# An antibody Fv against a YlxP-like protein

The binder covers one side of a helix, several strands and the adjoining loops of a YlxP-like protein from Atopostipes. All structures and binding outcomes here come from computation, not experiment.

Target: MELIGIEVYIRFHYIESLKDKRRIVKSILDKTRHKYQISTAEVDYQDSLKEASLGFGMVTNNRQHAETILQKVINFIDTQSEVEIFKIEWVEA

Starting Fv: VH: EVQLQQSGPELVKPGASVKISCKTSGYTSDLFAIYWVKQSLGKSLEWIGGNQFWSGNPTYKQFFKGKATLTVDKSSSTAYMELRSLTSEDSAVYYCARVDLVGPKLKTFWGQGTSVTVSS VL: DIVMTQSQKFMSTSVGDRVSVTCKSSQNIYSRLAWYQQKPGQSPKALIYSASNRFSGVPDHFTGSGSGTDFTLTISNVQSADLAEYFCQQDDSRVKTFGGGTKLEIK

Structure prediction before any mutation:
Amino acid sequence: MELIGIEVYIRFHYIESLKDKRRIVKSILDKTRHKYQISTAEVDYQDSLKEASLGFGMVTNNRQHAETILQKVINFIDTQSEVEIFKIEWVEA
Amino acid sequence: EVQLQQSGPELVKPGASVKISCKTSGYTSDLFAIYWVKQSLGKSLEWIGGNQFWSGNPTYKQFFKGKATLTVDKSSSTAYMELRSLTSEDSAVYYCARVDLVGPKLKTFWGQGTSVTVSS
Amino acid sequence: DIVMTQSQKFMSTSVGDRVSVTCKSSQNIYSRLAWYQQKPGQSPKALIYSASNRFSGVPDHFTGSGSGTDFTLTISNVQSADLAEYFCQQDDSRVKTFGGGTKLEIK
């Protein structure tokens, strides 16, 4: 049994307030948690207007299936017009 | 060091189109972006646009939206830029660059450049 | 588009010197600036991302600094191999823009 996840680093474009950023972050985390039944959290840069680090994780006995799910999370984040992915780190235990 | 392999030089007439290829290899993840950059003789670098390789989603600088079309073919590990309605102002060296998004440090790789000459 | 300005188009220096290439943005880009090196007849090579972080394989004598609108690439102990043109590039917007470049000549 494996614990696998990703840390996705995003930039916000034209965000004017931390309130706007937090609303976007919460939306991403809530939607991905609900749709994919995974753990989600904002892991760093909470005080930055322009960047965030988002964590997504799951327990699996099938690495390929888990990677497919996490790829779908990446694709979902990529559809958000307010953000740009600029780094991804795979995390395993 | 691995570099992106671009298609060879193009000598073309005004009004024609060209399609420049940028083949990349040696990756285990398609989580990278491909950028395209124009450099006219003696001039600065000009960003044209880019693709996210895993989705094929393009972004263009506004000036190039009617000039360039950016696509990816994941099965051949190749990105393409098509330039249409060529004029002498399109004569330049065109680079592709790969920006790997996975890892603790960012990595970039540049193609060797493709010279496009539009004879008038 | 965000305009990137490199006010010095040419700089001349000697081996062993310390030289600073400057770059200004037309608006606050925080630390979202990259530096590129282009040696004569070669493709560009990325040096610095996020204003101060070296890309993998970039020598320690390249140092990036600055934030907001004012950025500097410092080359310590200049080597003959550092003969190149240096470009800044903003990465704050989805549409990227480059500075006009600074050609470094080694005496």
């Amino acid at each position: 049994m494996e614990l696998i996840g990703i840390e996705v680093y995003i930039r916000f474009h034209y965000i004017e307030s931390l309130k706007d950023k937090r609303r976007i972050v919460k939306s991403i985390l809530d939607k991905t948690r609900h749709k994919y039944q995974i753990s989600t959290a904002e892991v760093d840069y909470q005080d930055s207007l322009k960047e965030a680090s988002l964590g997504f994780g799951m327990v699996t006995n099938n690495r390929q299936h888990a990677e497919t799910i996490l790829q779908k999370v990446i694709n979902f984040i990529d559809t958000q017009s307010e953000v740009e992915i600029f780094k991804i780190e795979w995390v395993e235990a | 060091e691995v570099q992106l392999q671009q298609s060879g030089p193009e000598l073309v007439k005004p009004g024609a189109s060209v399609k420049i290829s940028c083949k990349t290899s040696g990756y285990t993840s398609d989580l990278f972006a491909i950028y395209w950059v124009k450099q006219s003789l003696g001039k600065s670098l000009e960003w044209i646009g880019g693709n996210q390789f895993w989705s094929g989603n393009p972004t263009y600088k506004q000036f190039f939206k009617g000039k360039a079309t950016l696509t990816v073919d994941k099965s051949s590990s190749t990105a393409y830029m098509e330039l249409r309605s060529l004029t002498s102002e399109d004569s330049a060296v065109y680079y592709c660059a790969r920006v790997d998004l996975v890892g603790p440090k960012l990595k970039t790789f540049w193609g060797q450049g493709t010279s496009v000459t539009v004879s008038s | 588009d965000i305009v990137m300005t490199q006010s010095q188009k040419f700089m001349s220096t000697s081996v062993g010197d310390r030289v600073s290439v400057t770059c200004k943005s037309s608006q606050n880009i925080y630390s979202r600036l990259a530096w590129y090196q282009q040696k004569p007849g070669q493709s560009p090579k990325a040096l610095i991302y996020s204003a101060s972080n070296r890309f993998s394989g970039v020598p320690d004598h390249f140092t990036g600094s600055g934030s907001g609108t004012d950025f500097t690439l410092t080359i310590s102990n200049v080597q003959s191999a550092d003969l190149a043109e240096y470009f800044c590039q903003q990465d704050d917007s989805r549409v990227k823009t480059f500075g006009g470049g600074t050609k470094l000549e080694i005496k």

Binder residues carry H: (heavy) or L: (light) and are numbered sequentially along each chain; target residues have no prefix. Each variant is built on and compared with the reference, the best design so far.

## The helix and the strand edge

The first variant combines H:Gln52Leu and H:Ser55Asp in CDR-H2. The glutamine hydrogen-bonds to Asp78 on the helix, which the serine only brushes. Predicted affinity decreases. Leucine cannot form that bond, H:Asp55 puts negative charge beside Asp78, and H:Asn57 loses its own bond there. Either replacement could be responsible.

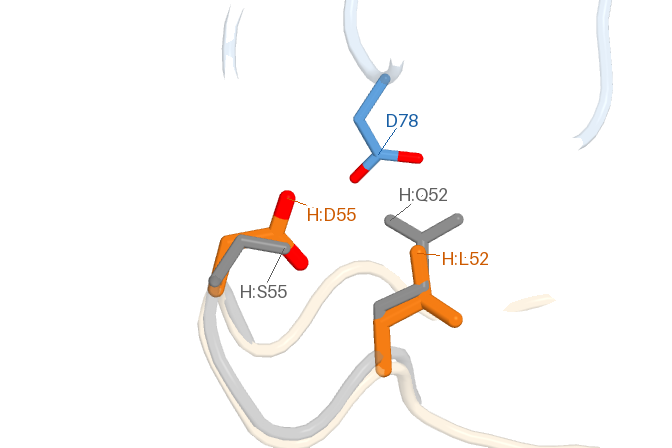
H:Gln52Leu and H:Ser55Asp at Asp78, with old side chains gray, new ones orange and target residues blue. Dashes in these pictures mark polar contacts in a single prediction; only those that persist from model to model count as bonds in the text.

H:Trp54Ser is paired with H:Leu101Thr. The tryptophan lies against Ile74 and Asp78 and hydrogen-bonds to Asn75; the CDR-H3 leucine rests on Phe86 and bonds backbone to backbone with Ile88. This variant ranks far lower and cannot be placed reliably on the target. Shrinking both hydrophobic side chains probably removes too much buried surface.

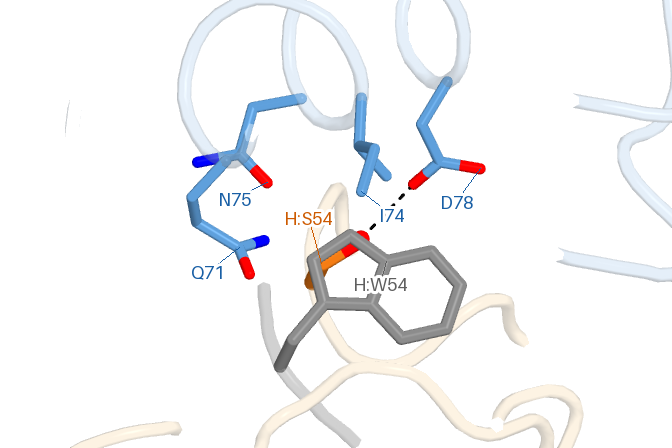
H:Trp54Ser beside Gln71, Ile74, Asn75 and Asp78.

## The charged strands and neighboring sites

L:Lys96Arg alters a CDR-L3 residue that forms a salt bridge with Glu84. The replacement is expected to help, and the variant becomes the reference. Arginine keeps the bridge, and its broad guanidinium group may engage the carboxylate well enough to offset the nearby positive charge of Arg11.

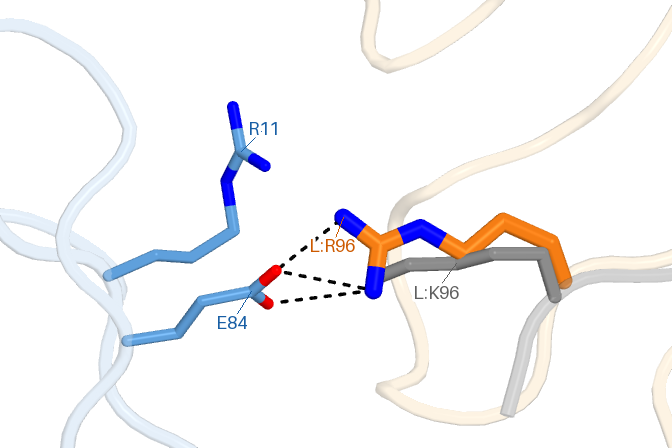
L:Lys96Arg with Arg11 and Glu84.

H:Ser55His replaces a serine that, in this reference, hydrogen-bonds to Asp78. Predicted binding is essentially unchanged, so serine stays. Histidine makes the same bond, suggesting room for a larger donor.

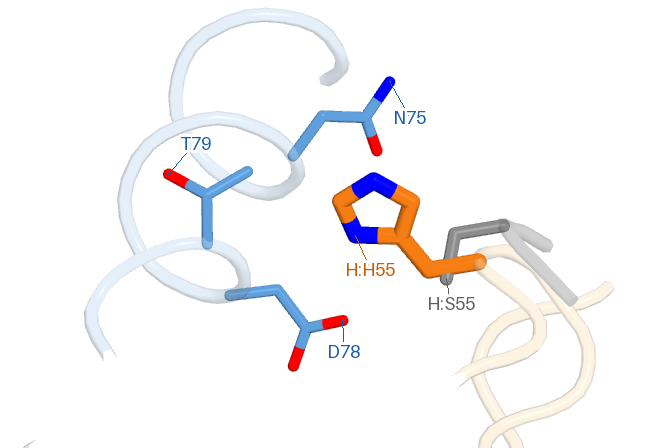
H:Ser55His near Asn75, Asp78 and Thr79.

H:Leu101Trp and L:Asp92Trp alter the contact with Phe86 and Ile88 and a salt bridge to Lys50, respectively. Predicted affinity decreases sharply. No dependable binding arrangement emerges, so crowding and the loss of charge are only possible explanations.

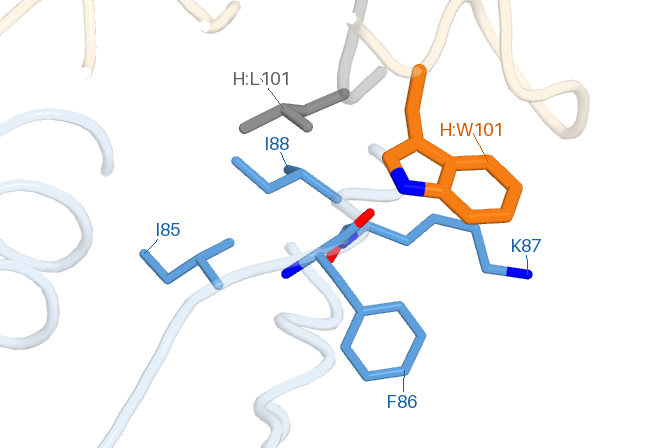
H:Leu101Trp laid onto the reference's pose, beside Ile85, Phe86, Lys87 and Ile88.

In CDR-L1, L:Tyr30Ser removes a ring that leans on Lys50. The variant ranks about level, and tyrosine is kept. Serine scarcely reaches Lys50, while L:Asp91 gains a backbone hydrogen bond to Arg11 and L:Arg32 loses packing against Glu51. The ring seems to contribute little overall.

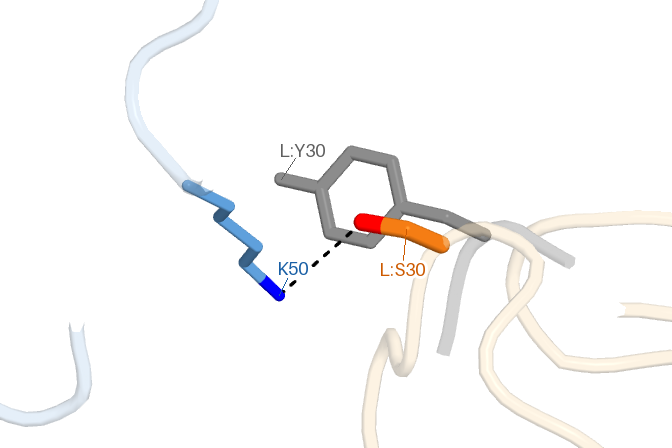
L:Tyr30Ser beside Lys50.

L:Asp91Thr comes with L:Arg94Lys. The aspartate pairs with Arg11; the arginine lies against His13 and hydrogen-bonds to the backbone of Ser81 and Val83. Predicted binding is reduced. Threonine gives up the salt bridge, and lysine retains His13 and Ser81 but misses Val83. Both losses plausibly matter.

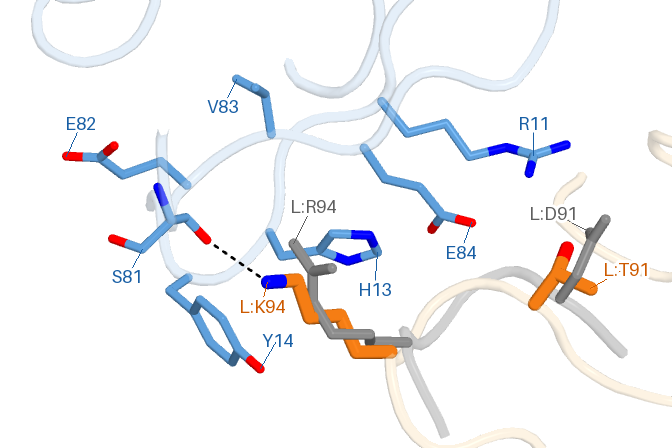
L:Asp91Thr and L:Arg94Lys with Arg11, His13, Ser81 and Val83.

The next variant carries H:Gly103Ser, where the backbone bonds to Ile88, and L:Asp92Tyr, at the salt bridge to Lys50. It ranks lower. Serine preserves the backbone bond and adds contact with Glu89, but tyrosine merely rests against Lys50, and L:Arg32 loses packing with Arg11 and Glu51. The missing charge pair is a likely contributor.

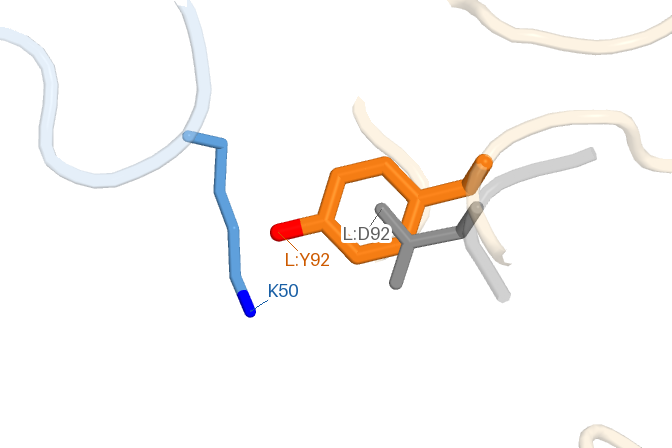
L:Asp92Tyr beside Lys50.

H:Leu101Tyr and L:Asp92Val revisit the leucine on Phe86 and the aspartate paired with Lys50. Together they are expected to hurt severely. The modelled complex is too uncertain to read contacts from. All three variants replacing this leucine have fared very poorly, hinting at a close fit, though each carries a second replacement.

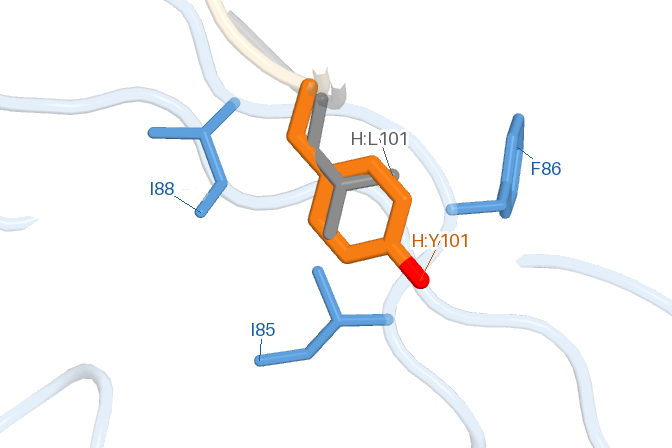
H:Leu101Tyr near Ile85, Phe86 and Ile88.

L:Ser93Tyr and L:Arg96Asn replace a serine that grazes His13 and the arginine bridging to Glu84. Predicted affinity decreases. Tyrosine makes only glancing contacts, asparagine holds none, and L:Arg94 loses its bond to Val83. A new bond from H:Gln52 to the Ile85 backbone apparently cannot make up for these losses.

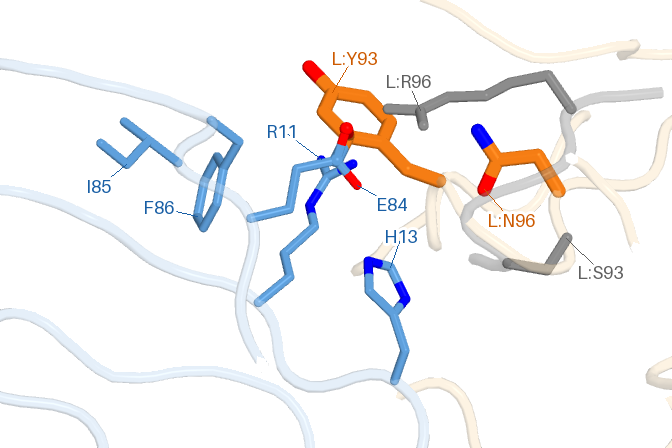
L:Ser93Tyr and L:Arg96Asn with Arg11, His13 and Glu84.

## The acidic pair and the Lys50 loop

H:Ala33Arg changes a CDR-H1 residue with no lasting target contact, while H:Gln52Asn shortens a side chain that touches and hydrogen-bonds to Asp78. Predicted binding is improved, and both replacements enter the reference. Arginine reaches Glu84, forming a salt bridge, and bonds to the Ile85 backbone; asparagine maintains the Asp78 bond. The new contacts offer a likely explanation, although neither replacement is tested alone.

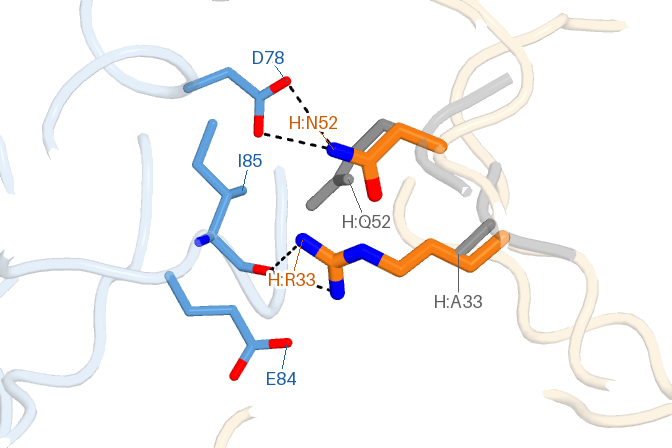
H:Ala33Arg and H:Gln52Asn with Asp78, Glu84 and Ile85.

L:Asp92Tyr now appears by itself, replacing an aspartate that pairs with Lys50 and bonds through its backbone to His13. The variant ranks lower. Tyrosine keeps the His13 bond and both touches and hydrogen-bonds to Lys50, while L:Arg32 loses its packing there. A neutral partner seems to serve this lysine less well than a carboxylate.

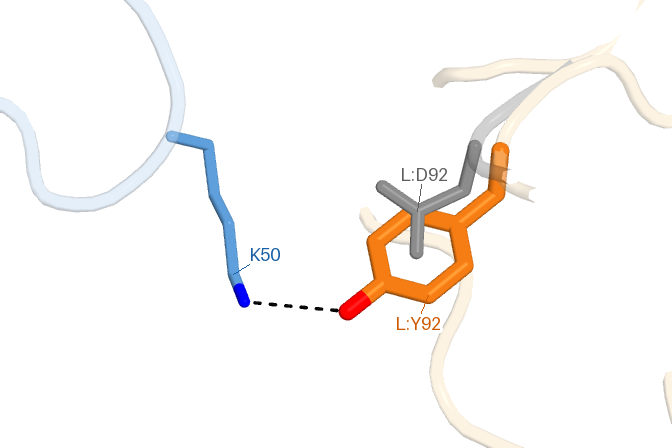
L:Asp92Tyr next to Lys50.

## The heavy-chain loops along helix and strand

H:Asn57Phe and H:Pro104Leu alter residues now in light contact, the first with Asp78 and the second with Lys87 and Glu89. The pair is expected to hurt. Neither new side chain finds a firm partner, and despite gains at the helix, H:Gly103 loses its Ile88 bond and H:Leu106 its packing against Lys87. Removing proline may loosen CDR-H3.

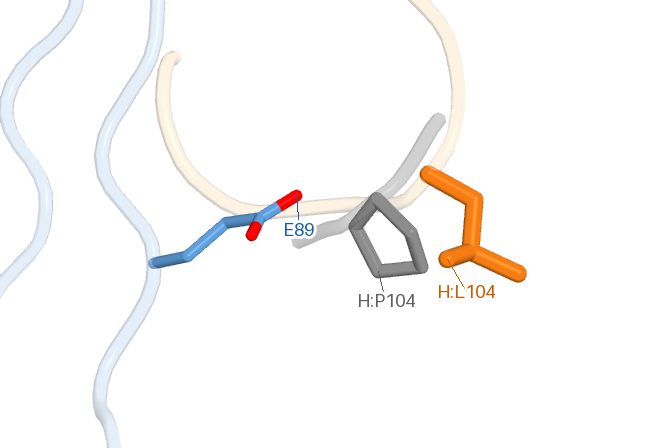
H:Pro104Leu near Glu89.

H:Trp54His reduces the ring lying against Asp78. Predicted affinity decreases. Histidine only skims Gln71 and Asn75, suggesting that covering the helix takes a large ring, consistent with the earlier serine variant.

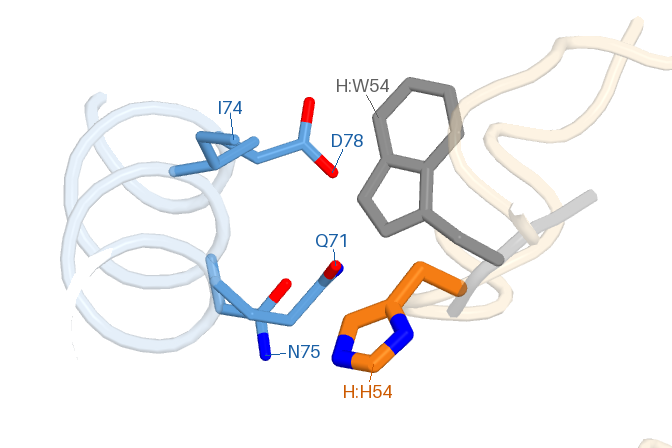
H:Trp54His beside Gln71, Ile74, Asn75 and Asp78.

H:Leu101Ile and H:Gly103Asn change two residues whose backbones bond to Ile88, the leucine also touching Phe86. Predicted binding is reduced. Isoleucine keeps its bond but shifts its packing to Ile88, asparagine disengages, and the L:Asp91 salt bridge disappears. Side-chain shape may matter here, beyond hydrophobicity alone.

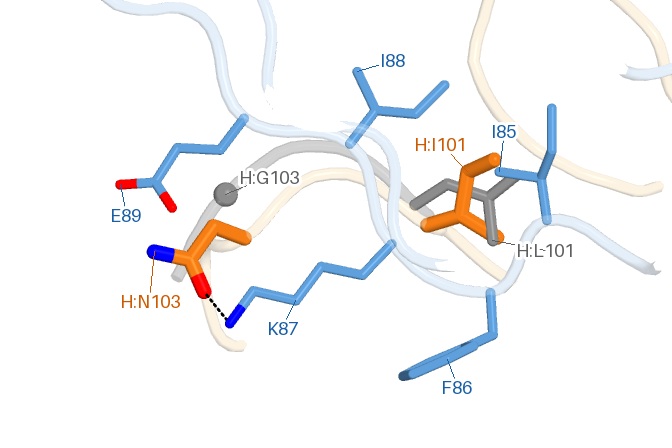
H:Leu101Ile and H:Gly103Asn along Phe86, Lys87, Ile88 and Glu89.

## Around Glu84 and Arg11

H:Arg33Met and L:Arg94Tyr remove two arginines. The first engages Glu84 and the Ile85 backbone; the second touches His13 and Glu84 and bonds to the Ser81 and Val83 backbone. The variant ranks lower. Methionine makes no persistent contact, while tyrosine keeps His13 and Ser81 and adds Tyr14 but loses Val83 and Glu84. This acidic region probably prefers positively charged donors.

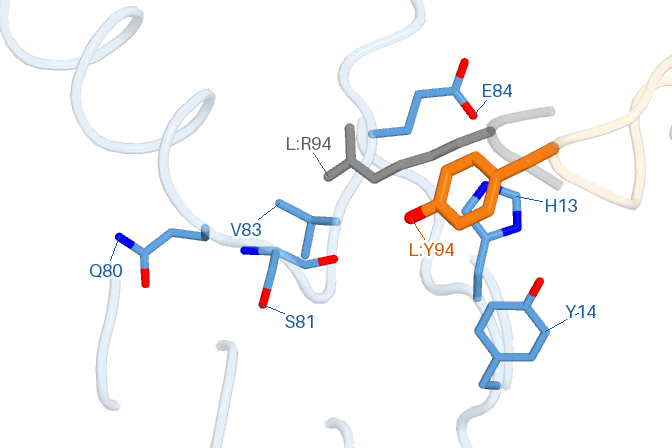
L:Arg94Tyr with His13, Tyr14, Ser81, Val83 and Glu84.

L:Asp91Leu replaces a residue that holds Arg11 through a salt bridge and a backbone hydrogen bond. It is expected to hurt. Leucine hardly meets Arg11, and H:Gly103 loses its Ile88 bond. As with threonine, a neutral side chain appears a poor match for the arginine.

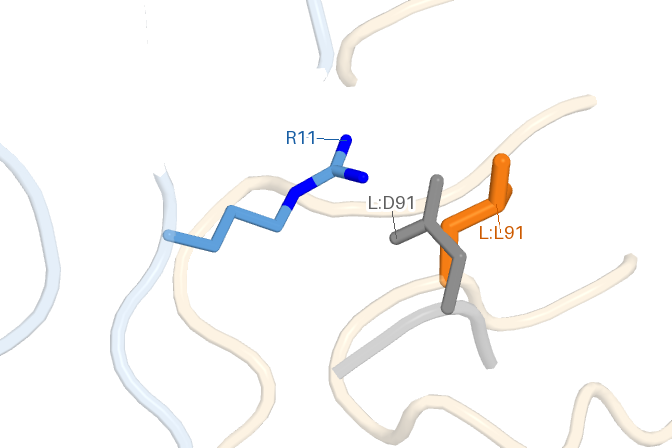
L:Asp91Leu beside Arg11.

H:Arg33Lys accompanies L:Arg32Tyr. H:Arg33 engages Glu84 and Ile85. L:Arg32 pairs with Glu51 and bonds to the Lys50 backbone, but presses against the positively charged Arg11 and Lys50. Predicted affinity increases, making this variant the reference. Lysine preserves the Glu84 bridge and Ile85 bond; tyrosine lies against Arg11 and Lys50 and hydrogen-bonds to Glu51. H:Trp54 gains packing with Ile74, while H:Gly103 and H:Leu106 lose their strand contacts. Relief of repulsion may explain the gain, but the replacements are not separated.

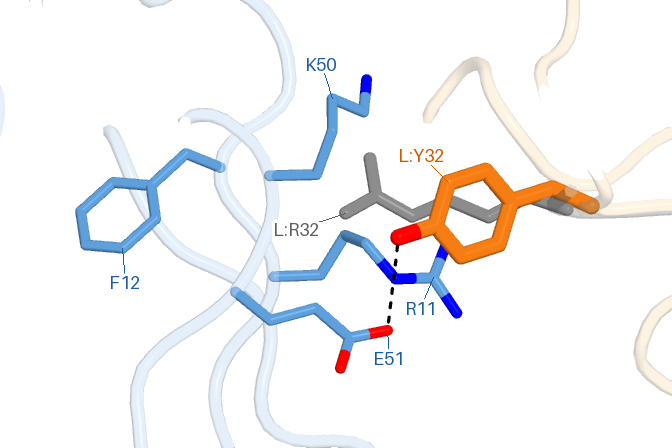
L:Arg32Tyr with Arg11, Phe12, Lys50 and Glu51.

## What the target favors

The best design overall carries H:Ala33Lys, H:Gln52Asn, L:Arg32Tyr and L:Lys96Arg. It ranks far higher than the start, with a confidently predicted interface.

Final Fv: VH: EVQLQQSGPELVKPGASVKISCKTSGYTSDLFKIYWVKQSLGKSLEWIGGNNFWSGNPTYKQFFKGKATLTVDKSSSTAYMELRSLTSEDSAVYYCARVDLVGPKLKTFWGQGTSVTVSS VL: DIVMTQSQKFMSTSVGDRVSVTCKSSQNIYSYLAWYQQKPGQSPKALIYSASNRFSGVPDHFTGSGSGTDFTLTISNVQSADLAEYFCQQDDSRVRTFGGGTKLEIK

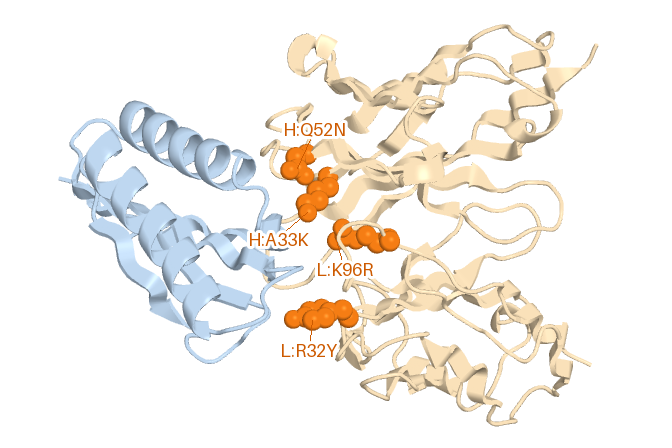
The final complex, with the target pale blue, the binder pale orange and side chains differing from the start as orange spheres.

At the helix, the predictions favor hydrogen-bond donors around Asp78, supplied by H:Asn52, H:Ser55 and H:Asn57, and a large ring at H:Trp54. H:Leu31 covers Ile74 and Ile88, and leucine is the preferred residue tried at H:101, against Phe86 and the Ile88 backbone.

Elsewhere, they favor matching local charge. Glu84 takes positive partners, H:Lys33 and L:Arg96, while L:Arg94 reaches the Ser81 and Val83 backbone. Arg11 and Lys50 suit aspartates at L:91 and L:92, although L:Asp91 shows only its backbone bond in the final model. A neutral aromatic residue fits at L:32, whereas the ring at L:30 appears dispensable.

The predictions argue against shrinking H:Trp54, reshaping H:Leu101 or neutralizing either aspartate. Less directly, since the evidence comes from paired replacements, they discourage negative charge beside Asp78, positive charge against Arg11 and Lys50, and removal of the positive partners of Glu84.